The site considered here posed a mixed chemical problem: exposed aromatic rings lay among acidic side chains and a few basic ones, so a binder had to cover nonpolar surface while accommodating the charges around it. The target was a DUF2947 family protein from Oceanospirillaceae, possibly a single domain of it, and the binder was a 122-residue nanobody. All structures were computational predictions, and every outcome came from evaluating their interfaces rather than from measurement.

Target sequence: MSNYVPLSSFSKSWVFNRQDPFVSEEDKREIKWLSESKAADIWRDYISANHLHPELLKEEDWVVDTANEAGREAWEPRWESEEESLPDFVVEHLSHWGDDTKVFYCCSSDIVFETTWGVFKRTWKAFLFLDNGPVLVGRKKKQGVQFCTDGFARVLNRPV

Starting nanobody: QVQLQESGGGLVQAGGSLRLSCAASGNIFSRRNSGWYRQAPGKEREFVASITVDDSINYADSVKGRFTISRDNAKNTVYLQMNSLKPEDTAVYYCAVLRLGATTAVADVKYWGQGTQVTVSS

Computed backbone of the complex, before any changes:
Amino acid sequence: MSNYVPLSSFSKSWVFNRQDPFVSEEDKREIKWLSESKAADIWRDYISANHLHPELLKEEDWVVDTANEAGREAWEPRWESEEESLPDFVVEHLSHWGDDTKVFYCCSSDIVFETTWGVFKRTWKAFLFLDNGPVLVGRKKKQGVQFCTDGFARVLNRPV
Amino acid sequence: QVQLQESGGGLVQAGGSLRLSCAASGNIFSRRNSGWYRQAPGKEREFVASITVDDSINYADSVKGRFTISRDNAKNTVYLQMNSLKPEDTAVYYCAVLRLGATTAVADVKYWGQGTQVTVSS
């Protein structure tokens, strides 16, 4: 039984198939759509045991607790620009992640993608068509980033 | 900064046709939902048509069947083909880019164009 489902079967797989922002076939092969059961495990372990969507998170969830936010800055101007890179403050917050670090892009408890930090840095603009408050976390890492619907990216640290 | 420039407005007799174009800098129309809005003198700005990045289309009831929105991502341009024009269609027409996830509401417009006048004579 695989933890992965074909990316092409994702209902919004078109986000990875655009002419702009472009995602190479090599990078697309490294973007894994998790099965619903594995997505639920990742969401529970990294995001919330109690609430299933970013919009439903409450103050008791670590993601929305202001004590865990290390900063916030706008992500939309960079996303809209010709600049390919993530906002500098996001890259700086995640500077300890190597390019092969496994990352999870968590849209909801049943929609989670796994890739590497290196691939995400190249493809983040495609991912952000999935923009309902997704949370990026690293496997066995305490750093995270939430890309909020209000246009700010919140850089975060998980409590121990 | 995103800039939107409408063209194709003008004076036309009732029953006639016009095609509006909206050109933008960058690749904004492939990245955000976009649409057309209009404002007649003394009235509030109202929704006309929108097209989402995944090609879903919405029309106001007053223009369904007469107006067609389309997009050309290669030219970074959105169009409004207006057929069977009526004097009630007289307004300034605005191209718009919407906040992420939005489809129709005026309050959800992120960027407005400068507008182009459409005048339909009887």

Residues were numbered sequentially along each chain, not by an antibody scheme. Each step introduced one nanobody mutation into the working design, the best-scoring sequence at that point, and was compared with it.

In the first step, Ile28→Val in CDR1 left predicted affinity essentially unchanged. Isoleucine had rested against the target's Glu80, whereas valine, one carbon smaller, only grazed it. The reduced contact apparently cost little, but the starting sequence remained the working design.

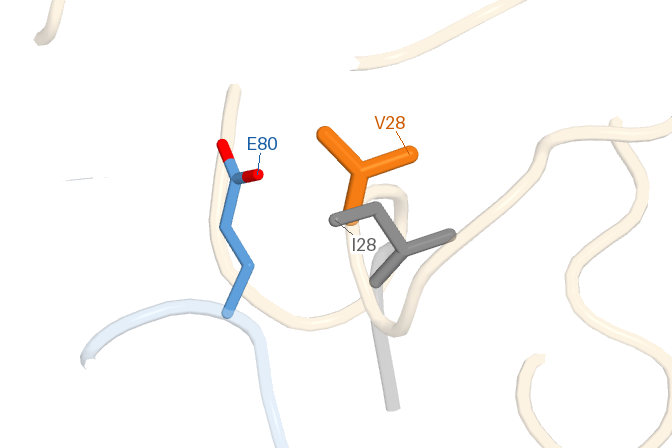
Ile28→Val beside target Glu80, with the old side chain in gray, the new one in orange and target residues in blue. The close-ups each come from a single predicted structure, whose polar contacts are dashed; a bond that most other predictions lack is treated as absent in the text.

Arg32→Gly, also in CDR1, was disfavored by the calculation. Arginine had formed salt bridges with Glu76 and Glu80 on a target helix and lain against Glu80, while the glycine variant could not be placed reliably on the target. Removing the side chain probably left these carboxylates short of a partner and may also have loosened the loop. Arg32 was retained.

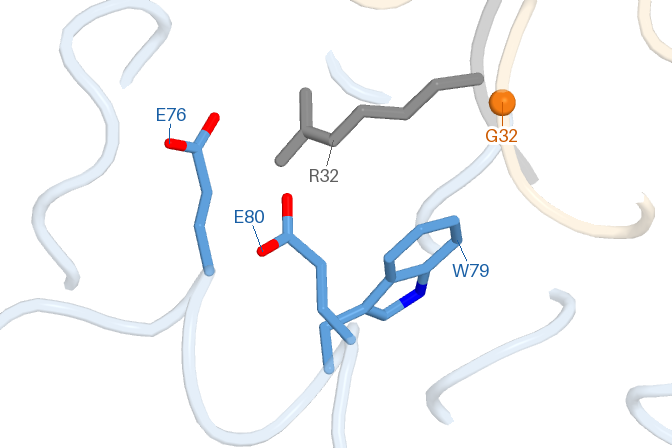
Arg32→Gly near target Glu76, Trp79 and Glu80.

Gly26→Glu scored about level with the working design. This CDR1 glycine had made no consistent target contact, and glutamate merely brushed Glu80. The position seemed too peripheral for the added negative charge to matter, and the mutation was not adopted.

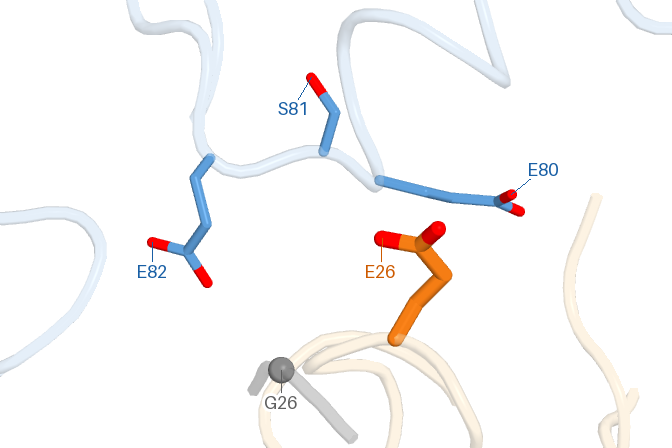
Gly26→Glu near target Glu80, Ser81 and Glu82.

With Leu100→Arg in CDR3, predicted affinity increased. Leucine had lain against the target's Trp75 and Asp131 without being able to pair with the acid. Arginine formed a salt bridge with Asp131, hydrogen-bonded to Asn132 and leaned on Thr149, suggesting that a long, positively charged donor suited this polar region. Elsewhere, the nanobody's Ser30 gained a hydrogen bond to target Asp20, and Arg32 settled against target Trp79. Arg100 entered the working design.

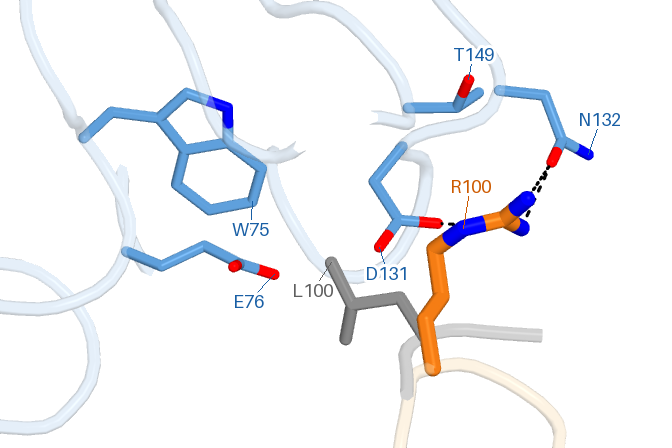
Leu100→Arg among target Trp75, Glu76, Asp131, Asn132 and Thr149.

Arg100→Tyr was predicted to diminish binding sharply. The salt bridge to Asp131 was no longer possible, and no dependable arrangement of the complex emerged. Charge loss alone seemed an incomplete explanation, since neutral leucine had supported a defined interface; the rigid ring may also have fitted poorly. Arginine stayed.

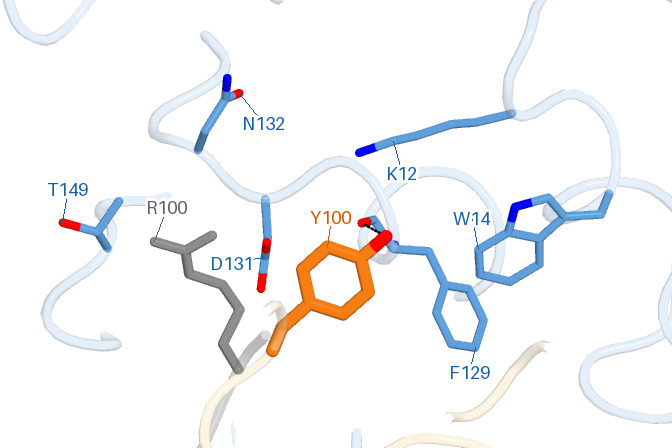
Arg100→Tyr with target Lys12, Trp14, Phe129, Asp131, Asn132 and Thr149.

The CDR1 mutation Arg31→Tyr was favored by the calculation. Arginine had formed a salt bridge with the target's Asp20, touched Pro21 and Trp79 and hydrogen-bonded to the Trp79 backbone, but it had also placed its positive charge near Lys125. Tyrosine engaged Asp20 through a hydrogen bond and spread across Pro21, Trp79, Glu80, Lys125 and Phe129. A neutral ring plausibly filled this partly aromatic surface better while relieving the repulsion. The nanobody's Asn27 also took over from Ser30 in hydrogen bonding to Asp20. Tyr31 was carried forward alongside Arg100.

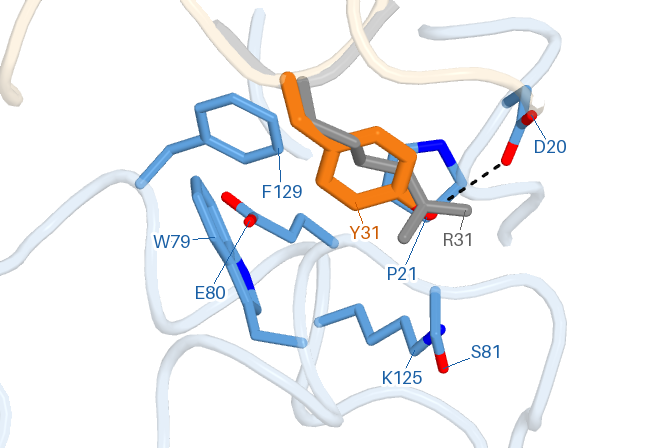
Arg31→Tyr among target Asp20, Pro21, Trp79, Glu80, Lys125 and Phe129.

Asp54→Tyr in CDR2 scored far below the working design. Aspartate had sat against the target's Trp14, and with tyrosine the binding mode became uncertain. Although an aromatic partner for tryptophan is chemically reasonable, there may have been too little room for a ring, or the loop may have depended on aspartate for its shape. Asp54 was kept.

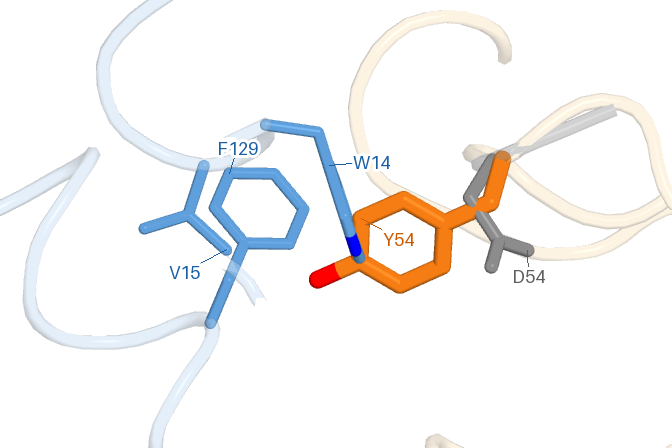
Asp54→Tyr, with the variant overlaid on the earlier design's pose, near target Trp14, Val15 and Phe129.

Ile28→Ala was predicted to bind more weakly. Alanine no longer made steady contact with target Glu80, and the nanobody's Tyr31 lost its packing against Asp20. Given that valine had been tolerated, a branched side chain seemed useful here, perhaps as much to support CDR1 as to touch the target. Isoleucine remained.

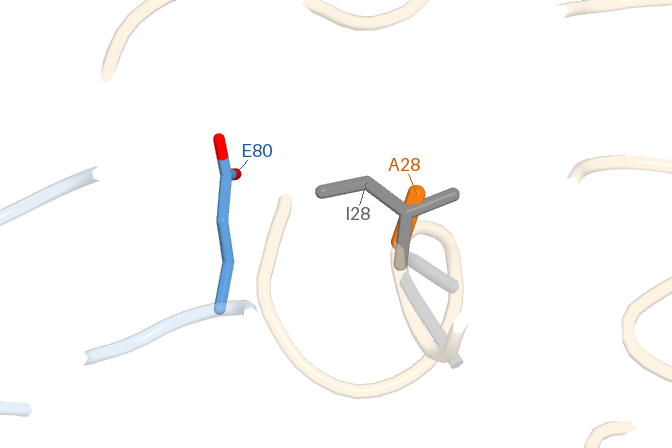
Ile28→Ala beside target Glu80.

Predicted affinity decreased with Val53→Ile in CDR2. Both residues nestled against the target's Trp14 and Phe129, and both kept a backbone hydrogen bond to Arg18, so the contacts did not explain the difference. Slight crowding by the extra carbon was one possibility. Valine was retained.

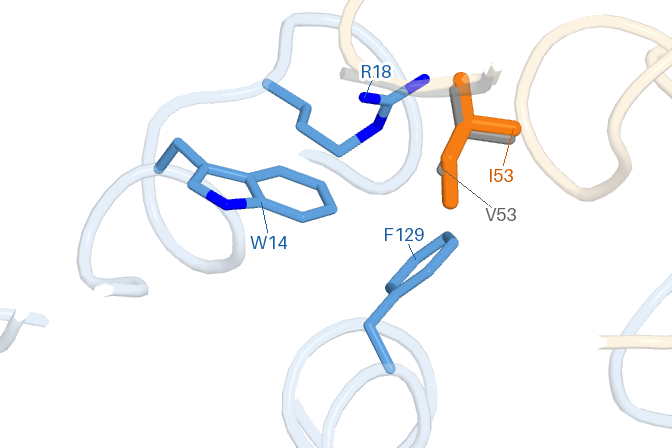
Val53→Ile against target Trp14, Arg18 and Phe129.

Tyr31→His was strongly disfavored by the calculation. Histidine touched the target's Trp79 and hydrogen-bonded to its backbone, but gave up tyrosine's bond to Asp20 and its packing across the rest of the patch, including Pro21, Lys125 and Phe129. The smaller ring probably lacked the reach to span this surface. In CDR3, Arg100 regained its bond to Asn132 but lost contacts it had by then acquired with Trp75, Glu76 and the Thr149 backbone. Tyr31 stayed in place.

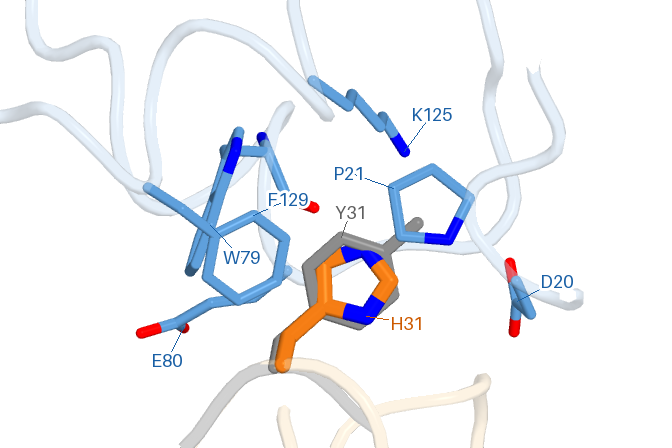
Tyr31→His among target Asp20, Pro21, Trp79, Glu80, Lys125 and Phe129.

For Asp54→Lys, predicted affinity fell steeply. In place of aspartate's contact with target Trp14, the prediction offered no trustworthy pose. Reversing the charge near the target's Lys12 might have contributed, but neutral tyrosine had fared as poorly, making excess size or a disturbed CDR2 the more general explanation. The working design was unchanged.

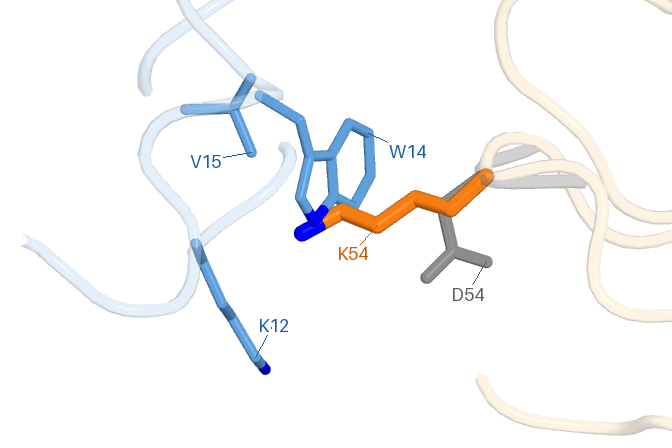
Asp54→Lys, with the variant overlaid on the earlier design's pose, near target Lys12, Trp14 and Val15.

Arg32→Tyr was predicted to boost binding. Arginine's salt bridges to the target's Glu76 and Glu80 gave way to hydrogen bonds with the same residues, and the ring lay against Trp79 and Glu80. The nanobody's Lys110 also gained a salt bridge to Glu80, although Val53 lost its backbone bond to Arg18 and some packing by Tyr31 and Arg100 lapsed. Taken with the glycine result, this suggested that position 32 needed a sizeable hydrogen-bond donor but not necessarily a charge. Tyr32 joined the working design.

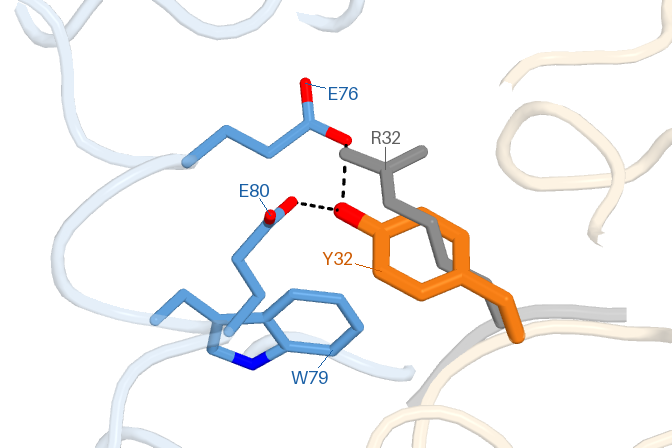
Arg32→Tyr beside target Glu76, Trp79 and Glu80.

Tyr31→Glu was predicted to bind much more weakly. Tyrosine had donated a hydrogen bond to target Asp20 and covered Pro21, Trp79, Lys125 and Phe129, whereas the glutamate variant had no well-defined placement. A carboxylate would probably repel Asp20 and cover the nonpolar surface poorly, outweighing any attraction to Lys125. The mutation was discarded.

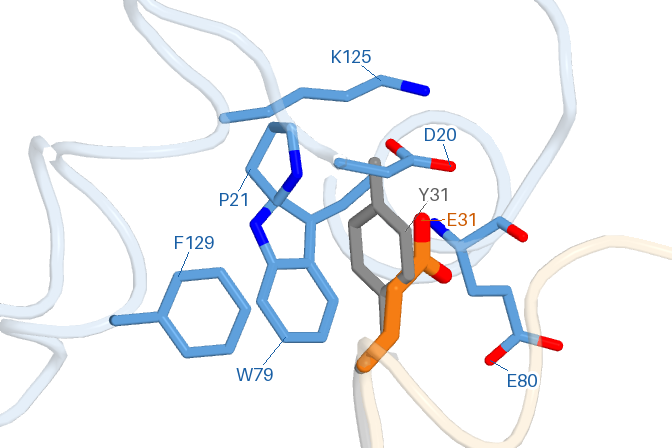
Tyr31→Glu, with the variant overlaid on the earlier design's pose, among target Asp20, Pro21, Trp79, Lys125 and Phe129.

Tyr31→Trp scored below the working design. Tryptophan reproduced tyrosine's contacts, including the hydrogen bond to target Asp20, but the nanobody's Lys110 and Tyr111 lost their salt bridge and hydrogen bond, respectively, to Glu80. The larger ring may have shifted the binder enough to disengage this part of CDR3. Tyrosine was kept.

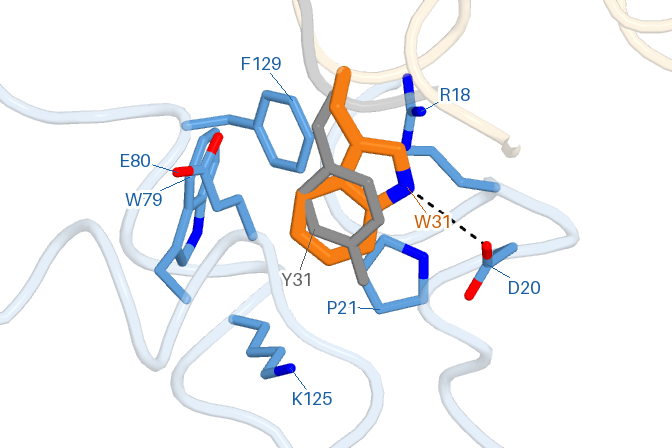
Tyr31→Trp among target Arg18, Asp20, Pro21, Trp79, Glu80, Lys125 and Phe129.

The reversion Tyr31→Arg was predicted to diminish binding. Arginine restored the salt bridge to target Asp20 and the bond to the Trp79 backbone, but it lost the packing against Phe129 and again brought like charges together at Lys125. Recovered hydrogen bonds from the nanobody's Ser30 and Val53 evidently did not compensate. The preference for Tyr31 thus held with Tyr32 present, and it was retained.

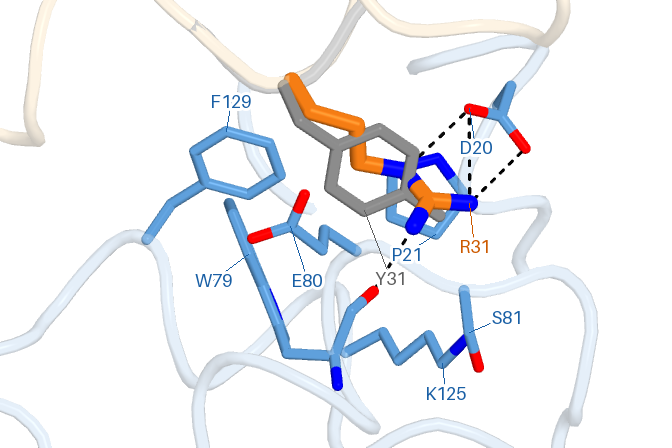
Tyr31→Arg among target Asp20, Pro21, Trp79, Glu80, Lys125 and Phe129.

Lys110→Asp in CDR3 was heavily disfavored by the calculation. Lysine had formed a salt bridge with target Glu80, and the aspartate variant yielded no credible pose. Placing a carboxylate near Glu76 and Glu80 probably turned attraction into repulsion. Lys110 remained.

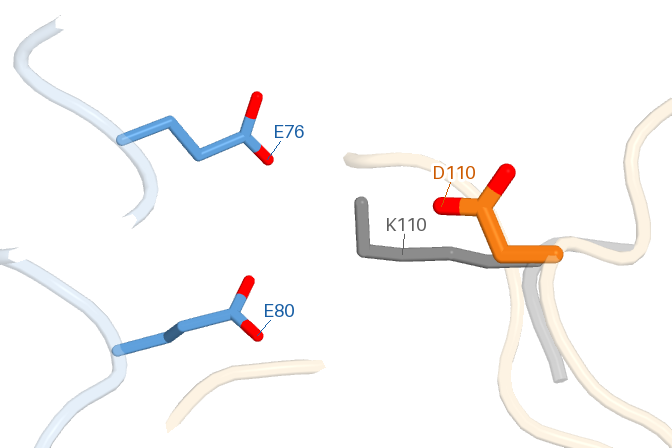
Lys110→Asp, with the variant overlaid on the earlier design's pose, near target Glu76 and Glu80.

The best design overall combined Leu100→Arg, Arg31→Tyr and Arg32→Tyr. It scored far above the starting nanobody and had a confidently predicted interface, although actual binding was untested.

Final nanobody: QVQLQESGGGLVQAGGSLRLSCAASGNIFSYYNSGWYRQAPGKEREFVASITVDDSINYADSVKGRFTISRDNAKNTVYLQMNSLKPEDTAVYYCAVLRRGATTAVADVKYWGQGTQVTVSS

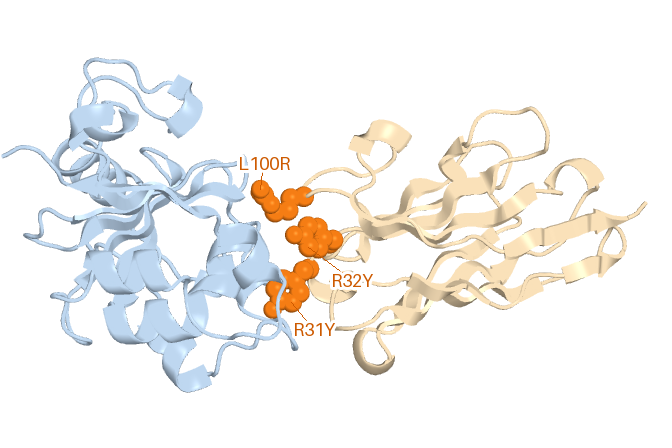
The final complex, with the target in pale blue, the nanobody in pale orange and the side chains that differ from the start as orange spheres.

For this target, the predictions favored neutral, hydrogen-bonding rings in CDR1 and positive charges in CDR3. The binder's Tyr31 reached Asp20 while covering Pro21, Trp79, Lys125 and Phe129, and Tyr32 lay on Trp79 while bonding to Glu76 and Glu80. Arg100 ultimately paired with Glu76 and Asp131 and rested against Trp75 and Trp79, while Lys110, supported by Tyr111, engaged Glu80. In CDR2, the compact Val53 and Asp54 were preferred against Trp14, and position 28 was best served by isoleucine or valine. The calculations argued against larger residues at 53 and 54, truncation to alanine at 28 or glycine at 32, tyrosine at 100, acids at 31 or 110, and arginine or a smaller or larger ring in place of Tyr31.